The target is the arginine biosynthesis bifunctional protein ArgJ from Planctomycetota, or possibly one domain of it.

Target sequence: MELAKMIPADGEGATHLIEISVAGAETDEQARAIARTVGLSNLVKTAVYGNDPNWGRIVSAAGYAPAAVDPQRASLKLNGFELFRDGQPVPFDAAAASRSMQENPTTRIELVVGNGPGRGTHWTSDLTEEYVRFNSEYTT

Starting minibinder: DEDEDEDEERRRFIRRRLDDMRELLMIYFNEEPLRNPRRNSREMRRGKRRLVREAVREFKEFYGVDEDVVVELVEEDGRYVLRLRFPDEEQ

Predicted structure:
Amino acid sequence: MELAKMIPADGEGATHLIEISVAGAETDEQARAIARTVGLSNLVKTAVYGNDPNWGRIVSAAGYAPAAVDPQRASLKLNGFELFRDGQPVPFDAAAASRSMQENPTTRIELVVGNGPGRGTHWTSDLTEEYVRFNSEYTT
Amino acid sequence: DEDEDEDEERRRFIRRRLDDMRELLMIYFNEEPLRNPRRNSREMRRGKRRLVREAVREFKEFYGVDEDVVVELVEEDGRYVLRLRFPDEEQ
């Protein structure tokens, strides 16, 4: 079970659990490595914190993961909204996607990175060291 | 020479990761401007450069790269062109 629910929901900075699922890698280990790379990205975490369905930040983090991601094969869903398919952005209702992030404690990111059998999942939260430092400097 | 070959293979791998990130960011940048038509291209370019620099910082921290990465973001015929390279790759 993920422990991402440590931040009080009634205050400032409500937090999300982020579930990153990767399929289509050559191995499960590679899929988990890609998922972990996406989940560790502060650019991804800050987008989720702001309820921003930012597919560019998600796919760019996947792009530098230590397992090959074929840009021509990449597909992405966020909370069931398809944002990116076969290496190209697709039209989506950004306001609806953003609202789904705002209304759910979990943001689910689903990446397909190729045609292989490898699958893996990583869980994290949208809090970052930069977020904590920034809020300390400006809110206190 | 075998150690040099392994070091060169690692450098090529890391550079390929950088290029894959660059390609995906460039796709993103050429779709993102349409969401903010009220901003002039200079302000949008500044925002994109900031995002690229942060992505490069994450990349460098991930791979333990000490070298600066040269970031070039230009507008050509209504499209963004992003170039990322290590300084020792210049002619």

Every structure described here, like every gain or loss in binding, is a computational estimate rather than a measurement.

What does D20V/Y28D/N40P/F62A do to the starting binder, the first baseline? Binder Tyr28 hydrogen-bonds to target Asn54 and lies against Trp55 and Gly56. Binder Asp20 touches target Gly63, binder Phe62 covers target Thr37, Tyr64 and Pro66, and binder Asn40 has no stable contact.

Prediction: The calculation strongly disfavors this candidate and finds no reliable pose. A small, charged aspartate probably cannot substitute for a ring beside target Trp55, though no replacement is tested alone.

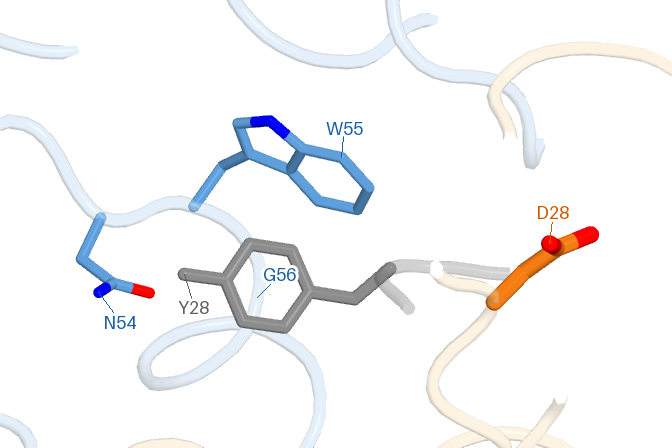
Y28D overlaid on the baseline pose near target Asn54, Trp55 and Gly56, with the old side chain gray, the new one orange and target residues blue. The close-ups each come from a single predicted structure, whose polar contacts are dashed; a bond that most other predictions lack is treated as absent in the text.

How does F13E/Y28W/E54D/F59M fare? Besides Tyr28, it replaces binder Phe13, Glu54 and Phe59, which meet target Pro66, Leu43 and Tyr64, respectively.

Prediction: Predicted affinity falls sharply, and the binder's placement is uncertain. Tryptophan is aromatic but may be unable to reproduce the hydrogen bond to target Asn54.

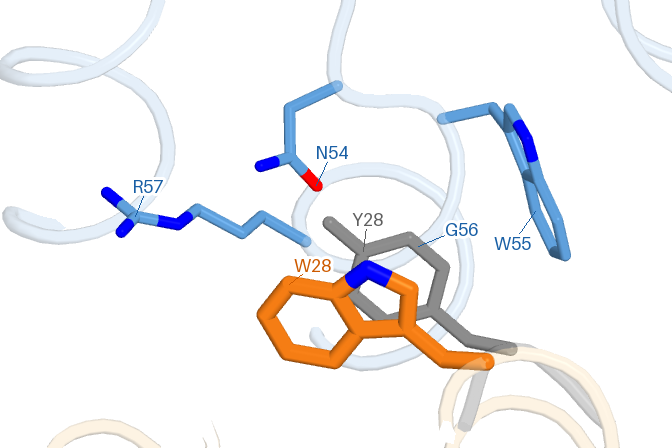
Y28W overlaid on the baseline pose, beside target Asn54, Trp55, Gly56 and Arg57.

What if three acids are replaced, in D20K/E23Q/E58K? Binder Asp20 and Glu23 touch target Gly63 and Pro71. On the binder's second helix, Glu58 hydrogen-bonds to target Ser41, Tyr64 and the backbone of Asn42 and Leu43.

Prediction: Predicted binding is greatly reduced, with no dependable pose. Backbone NH groups at the start of a helix suit a carboxylate, so lysine, which cannot accept their hydrogen bonds, is a likely liability.

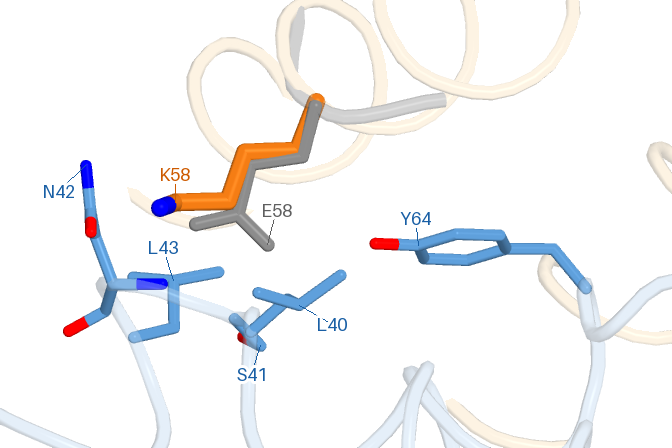
E58K on the baseline pose, with target Ser41, Asn42, Leu43 and Tyr64.

What follows from F13M/R17Y/L24F/E31P? Binder Phe13 and Arg17 rest on target Pro66 and Tyr64. Binder Leu24 sits among target Val59, Pro71 and Phe84, while the binder's loop residue Glu31 meets target Trp55 and Pro89.

Prediction: The set is predicted to diminish binding severely. No trustworthy complex emerges, so contacts cannot show which replacement is responsible.

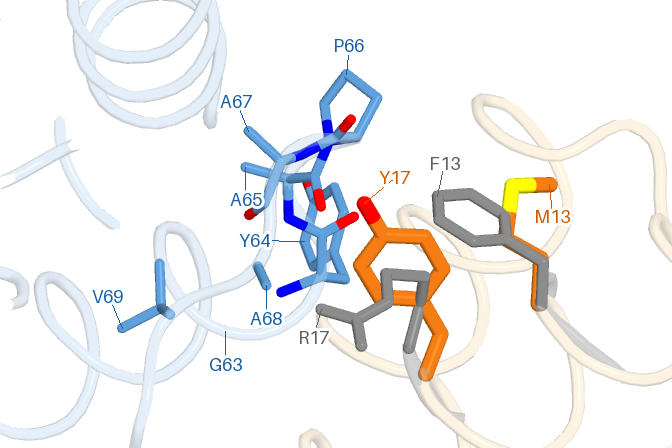
R17Y and F13M on the baseline pose, along target Gly63 to Val69.

How is E31G/E54H/A55Y judged? Binder Glu31 lies against target Trp55 and Pro89, and binder Glu54 against target Leu43, which binder Ala55 only grazes.

Prediction: It is heavily disfavored by the calculation, which cannot place the binder reliably. Tyrosine may be too large for position 55, and glycine may loosen the binder's loop.

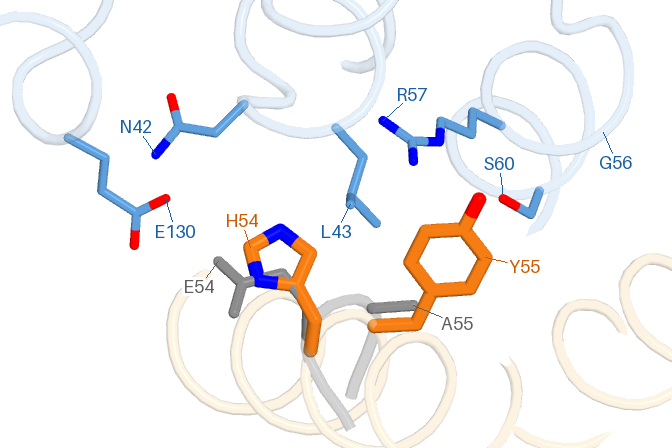
A55Y and E54H on the baseline pose, near target Asn42, Leu43, Arg57 and Ser60.

What about F13A/L24R/Y28L/Y63L? Binder Phe13, Leu24 and Tyr28 have partners including target Pro66, Val59 and Trp55, respectively. Binder Tyr63 leans on target Tyr64 and hydrogen-bonds to its backbone.

Prediction: Predicted affinity falls steeply, leaving no clear pose. Arginine would bring a charge into a hydrophobic patch, and neither leucine can make a tyrosine's side-chain hydrogen bond; both effects could contribute.

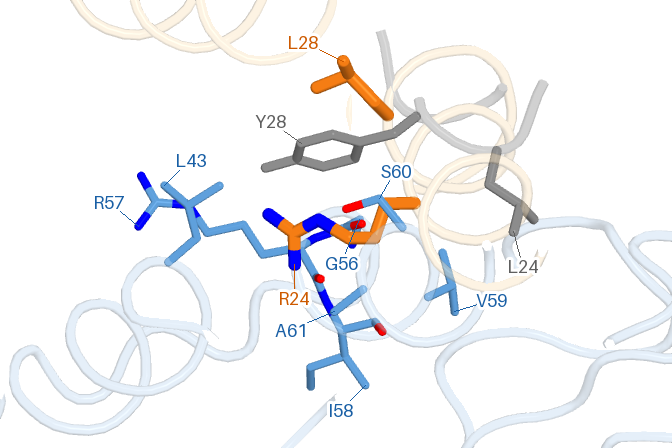
L24R and Y28L on the baseline pose, with target Gly56, Arg57, Val59 and Ser60.

Where does E23Y/E31F/A55F/Y63V lead? Binder Glu23 touches target Pro71, and binder Glu31 target Trp55 and Pro89. Binder Ala55 skims target Leu43, and binder Tyr63 bonds to the backbone of target Tyr64.

Prediction: Predicted binding is much reduced, and the arrangement is unresolved. Valine lacks the reach and hydroxyl of tyrosine, while a ring at position 55 may again cause crowding.

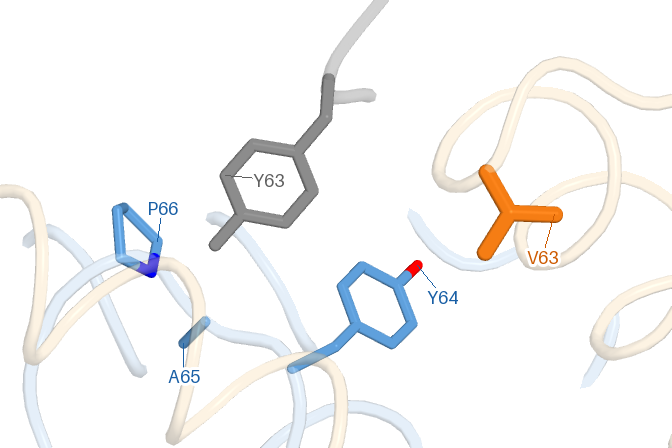
Y63V on the baseline pose, next to target Tyr64, Ala65 and Pro66.

What is the effect of L24F/I27L/E31Y? On the binder's first helix, Leu24 contacts target Val59, Pro71 and Phe84, and binder Ile27 shares that phenylalanine. Just beyond the helix, binder Glu31 meets target Trp55 and Pro89.

Prediction: Predicted binding is improved, and this candidate becomes the baseline. Binder Phe24 keeps the leucine's partners and also reaches target Gly63, Val69 and Ala74, suggesting that the ring fills this nonpolar hollow more completely. Binder Leu27 and Tyr31 retain their predecessors' contacts, and binder Leu51 now touches target Leu43. Tyrosine may also suit the tryptophan and proline surface better than glutamate does. Credit belongs to the set, especially since L24F appeared earlier in a disfavored combination.

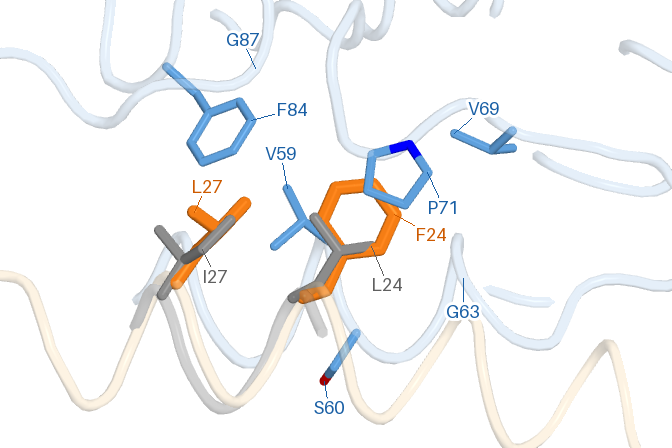
L24F and I27L among target Val59, Gly63, Val69, Pro71 and Phe84.

How does D20E/M21E/L27F/Y28D compare with this baseline? Binder Asp20 and Leu27 touch target Gly63 and Phe84, binder Met21 spans target Ser60 and Tyr64, and binder Tyr28 engages target Asn54, Trp55 and Gly56.

Prediction: The calculation strongly disfavors it and yields no credible pose. Acids at positions 21 and 28 would have to shed water to lie against uncharged residues, which is probably costly.

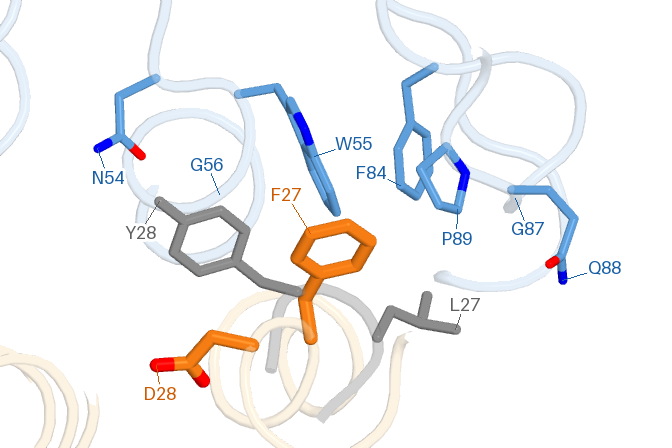
L27F and Y28D on the baseline pose, near target Asn54, Trp55, Phe84 and Pro89.

What happens with R17Q/E23A/Y31F/E54D? Binder Arg17 and Glu54 contact target Tyr64 and Leu43, and binder Tyr31 covers target Trp55 and Pro89. Binder Glu23 has no lasting partner in this baseline.

Prediction: Predicted affinity falls a long way, and the binder adopts a different pose. Its Gln17 now touches target Arg32 and hydrogen-bonds to target Thr121, while its Phe31 meets target Leu127, Tyr131 and Asn135. These contacts belong to another site and do not explain why the original one is abandoned.

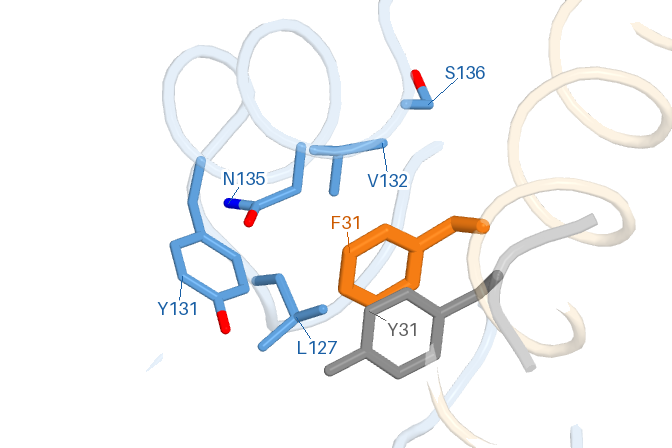
Y31F with the old binder overlaid on the new pose, near target Leu127, Tyr131 and Asn135.

What does D20M/M21Q/F24L/F62Y bring? Binder Asp20 touches target Gly63, and binder Met21 target Ser60 and Tyr64. Binder Phe24 occupies the hollow around target Val59, and binder Phe62 covers target Thr37, Tyr64 and Pro66.

Prediction: Predicted binding is greatly reduced, despite new hydrogen bonds from binder Gln21, Tyr62, Arg17 and Glu58 to target Ser60, Thr37, the Ala67 backbone and Tyr64, respectively. Binder Met20 adds target Pro71, but binder Leu24 reaches only target Val59 and Pro71. The added polar contacts plausibly fail to compensate for a less well filled hollow.

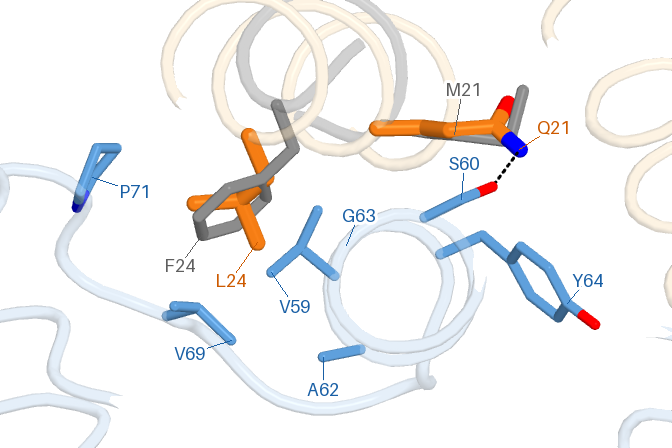
F24L and M21Q with target Val59, Ser60, Tyr64, Val69 and Pro71.

How does the calculation treat E23L/L25V/E61T/F62M? Binder Leu25 rests on target Ser60, and binder Phe62 on target Thr37, Tyr64 and Pro66. Binder Glu23 and Glu61 lack consistent partners.

Prediction: The candidate is strongly disfavored, with no settled pose. Valine is shorter than leucine and less comfortable in a helix, which may matter, but the cause remains open.

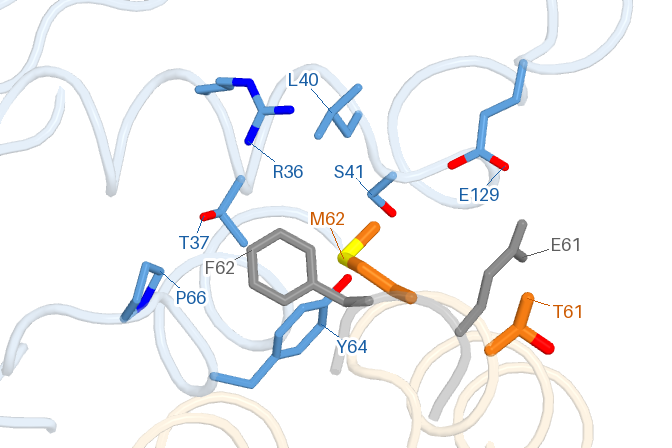
F62M and E61T on the baseline pose, near target Thr37, Leu40, Tyr64 and Pro66.

What comes of L25N/L51F/E58M/F62L? Binder Leu25 touches target Ser60, and binder Leu51 target Leu43 and Arg57. Binder Glu58 hydrogen-bonds along target Ser41 to Leu43, and binder Phe62 lies over target Thr37, Tyr64 and Pro66.

Prediction: These replacements are predicted to diminish binding greatly, and the docking is unreliable. Methionine resembles glutamate in length but has no carboxylate, so the loss of those hydrogen bonds is a reasonable suspect.

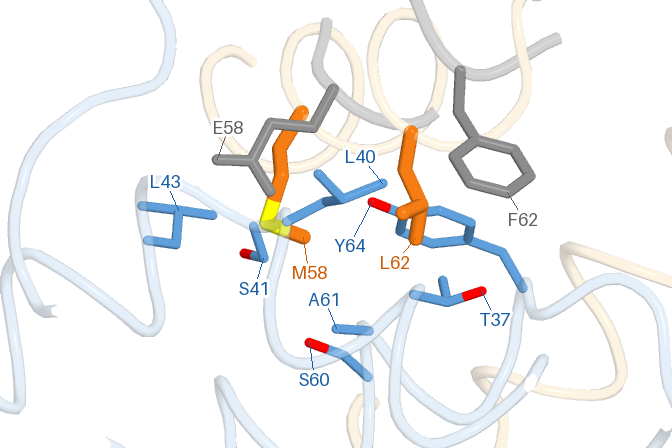
E58M and F62L on the baseline pose, with target Thr37, Ser41, Leu43 and Tyr64.

Which way does D20T/M21W/E23Y/Y31I move the design? Binder Asp20 meets target Gly63, binder Met21 target Ser60 and Tyr64, and binder Tyr31 target Trp55 and Pro89. Binder Glu23 makes no regular contact.

Prediction: Predicted affinity falls substantially. Binder Tyr23 gains target Pro71 and hydrogen bonds to target Gln88 and the Gly87 backbone, binder Thr20 adds target Val69, and binder Glu58 bonds to target Tyr64. However, binder Ile31 misses target Trp55. Binder Trp21 keeps the methionine's partners, but its neighbors Arg17 and Leu25 lose target Tyr64 and Ser60, perhaps displaced by the bulky ring.

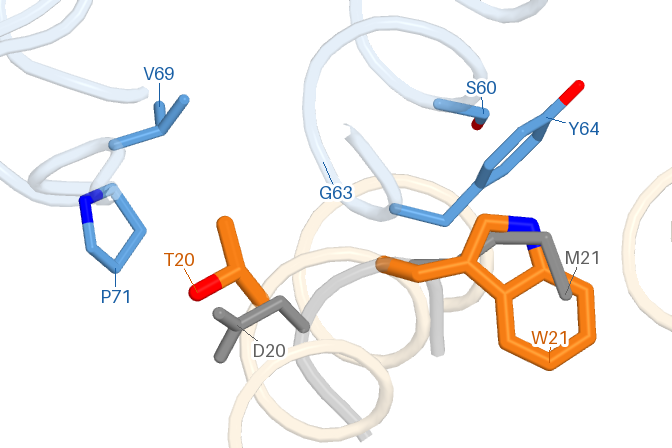
M21W and D20T against target Ser60, Gly63, Tyr64, Val69 and Pro71.

What results from F24P/L25V/A55V? Binder Phe24 fills the hollow lined by target Val59, Val69 and Pro71, binder Leu25 touches target Ser60, and binder Ala55 just brushes target Leu43.

Prediction: Predicted binding is severely reduced, without a convincing pose. Proline removes the aromatic ring and interrupts helical hydrogen bonding, so it probably harms both the contact and the helix carrying it.

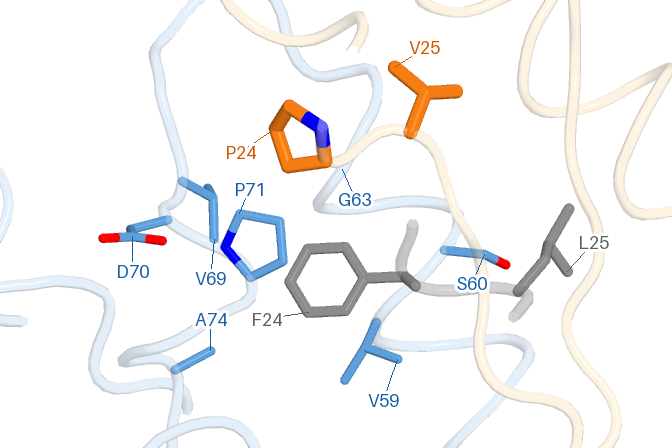
F24P and L25V on the baseline pose, near target Val59, Ser60, Val69 and Pro71.

How does Y28I/R35G/E58L/F62W perform? Binder Tyr28 bonds to target Asn54, and binder Glu58 to target Ser41, Asn42 and Leu43. Binder Phe62 covers target Thr37, Tyr64 and Pro66, while the binder's loop residue Arg35 has no persistent partner.

Prediction: The calculation disfavors it by a wide margin, and its position is doubtful. Aliphatic side chains at 28 and 58 would remove hydrogen bonds from both binder helices, a likely source of the loss.

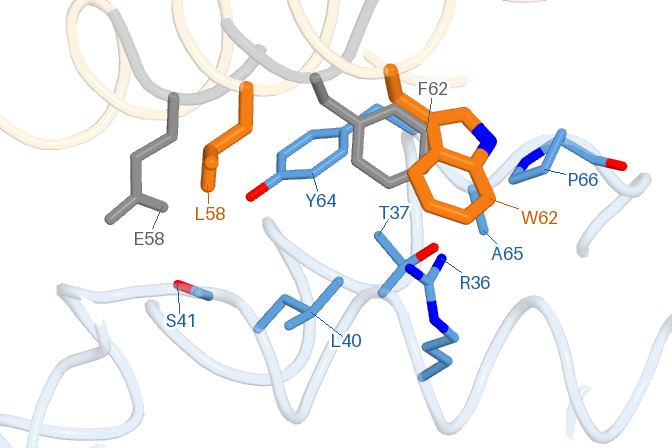
F62W and E58L near target Thr37, Ser41, Tyr64 and Pro66.

And E58L/F59Y/E61N, all on the second helix? Binder Glu58 bonds to target Ser41 and the adjoining backbone, binder Phe59 touches target Tyr64, and binder Glu61 has no fixed contact.

Prediction: There is a large fall in predicted affinity, and no well-defined complex. Lysine, methionine and leucine at position 58 have all accompanied this result, which points to a need for the carboxylate without isolating it.

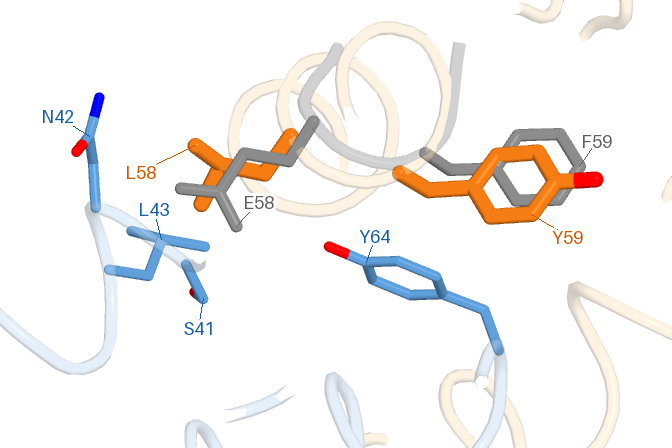
E58L and F59Y on the baseline pose, beside target Ser41, Asn42, Leu43 and Tyr64.

What does D20A/E23V/V52A/F62A change? Binder Asp20 touches target Gly63, and binder Phe62 covers target Thr37, Tyr64 and Pro66. Binder Glu23 and Val52 have no stable contacts with the target.

Prediction: The set is predicted to boost binding and becomes the baseline. Binder Ala20 keeps target Gly63, and both it and binder Val23 touch target Pro71, whose nonpolar ring probably suits them better than it suits acids. Binder Ala62 retains only target Tyr64, but binder Tyr63 gains target Pro66 and a hydrogen bond to the Ala65 backbone, perhaps using the vacated space. Binder Glu58 also settles against target Tyr64, while binder Ala52 still has no regular partner. F62A was in the first candidate too, a reminder that a disfavored set does not condemn each member.

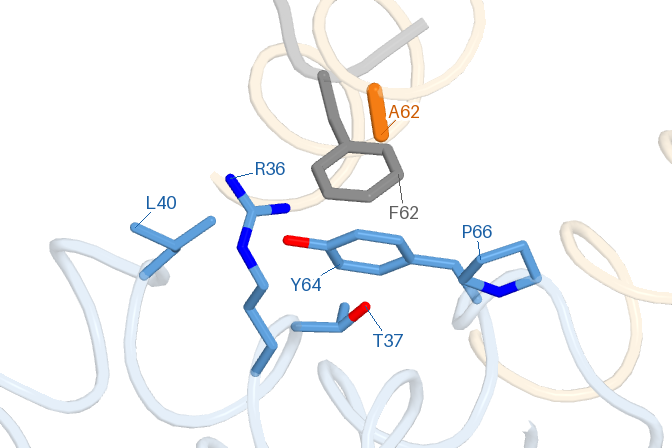
F62A beside target Arg36, Thr37, Leu40, Tyr64 and Pro66.

How does F13W/R17L/R50K/F59Y compare? Binder Phe13 now lies on target Pro66 and Ala67. Binder Arg17 hydrogen-bonds to the backbone of target Gly63 and Ala67 and touches target Tyr64 and Ala68. Binder Phe59 meets target Tyr64, and binder Arg50 has no lasting contact.

Prediction: Predicted binding is sharply reduced, and no reliable pose remains. Leucine cannot make arginine's hydrogen bonds to backbone carbonyls, a plausible cause, though the enlarged aromatics may contribute.

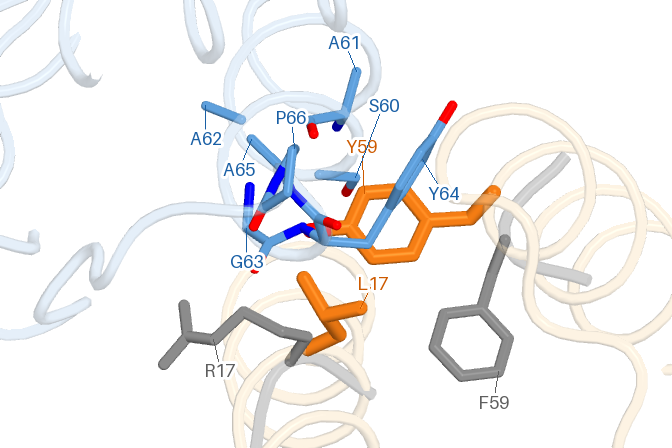
R17L and F59Y on the baseline pose, along target Ser60 to Pro66.

The best design overall combines L24F/I27L/E31Y with D20A/E23V/V52A/F62A. The calculation favors it strongly over the start and models its interface with confidence.

Final sequence: DEDEDEDEERRRFIRRRLDAMRVFLMLYFNYEPLRNPRRNSREMRRGKRRLAREAVREFKEAYGVDEDVVVELVEEDGRYVLRLRFPDEEQ

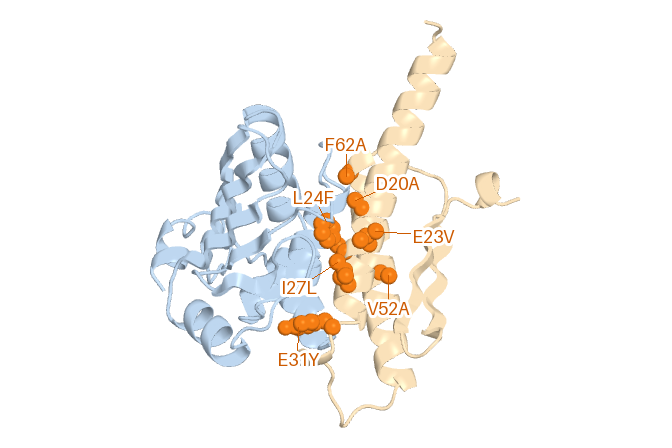
The whole final complex, with the target pale blue, the binder pale orange and side chains that differ from the start as orange spheres.

Against this target, the predictions favor a largely nonpolar face on the binder's first helix. Its center is Phe24, in the hollow formed by target Val59, Gly63, Val69, Pro71, Ala74 and Phe84. Around it, they favor compact binder Ala20 and Val23 by target Pro71, flexible binder Met21 and Leu25 over target Ser60, and binder Leu27 by target Phe84. Aromatic rings flank this face, with binder Phe13 on target Pro66 and binder Tyr31 on target Trp55 and Pro89.

The favored designs also keep specific hydrogen-bonding groups: binder Tyr28 for target Asn54, the carboxylate of binder Glu58 for target Ser41 to Leu43, and binder Arg17 and Tyr63 for the target backbone between Gly63 and Ala67. Binder Phe59 rests against target Tyr64, where alanine suffices at binder position 62.

The predictions argue against removing those hydrogen-bonding groups, putting charge at binder positions 21, 24 or 28, placing proline in the first helix, or enlarging binder Ala55. Because replacements always come in groups, these preferences are inferences. Extra hydrogen bonds do not rescue predicted binding in candidates that give up packing in the hollow or on target Trp55.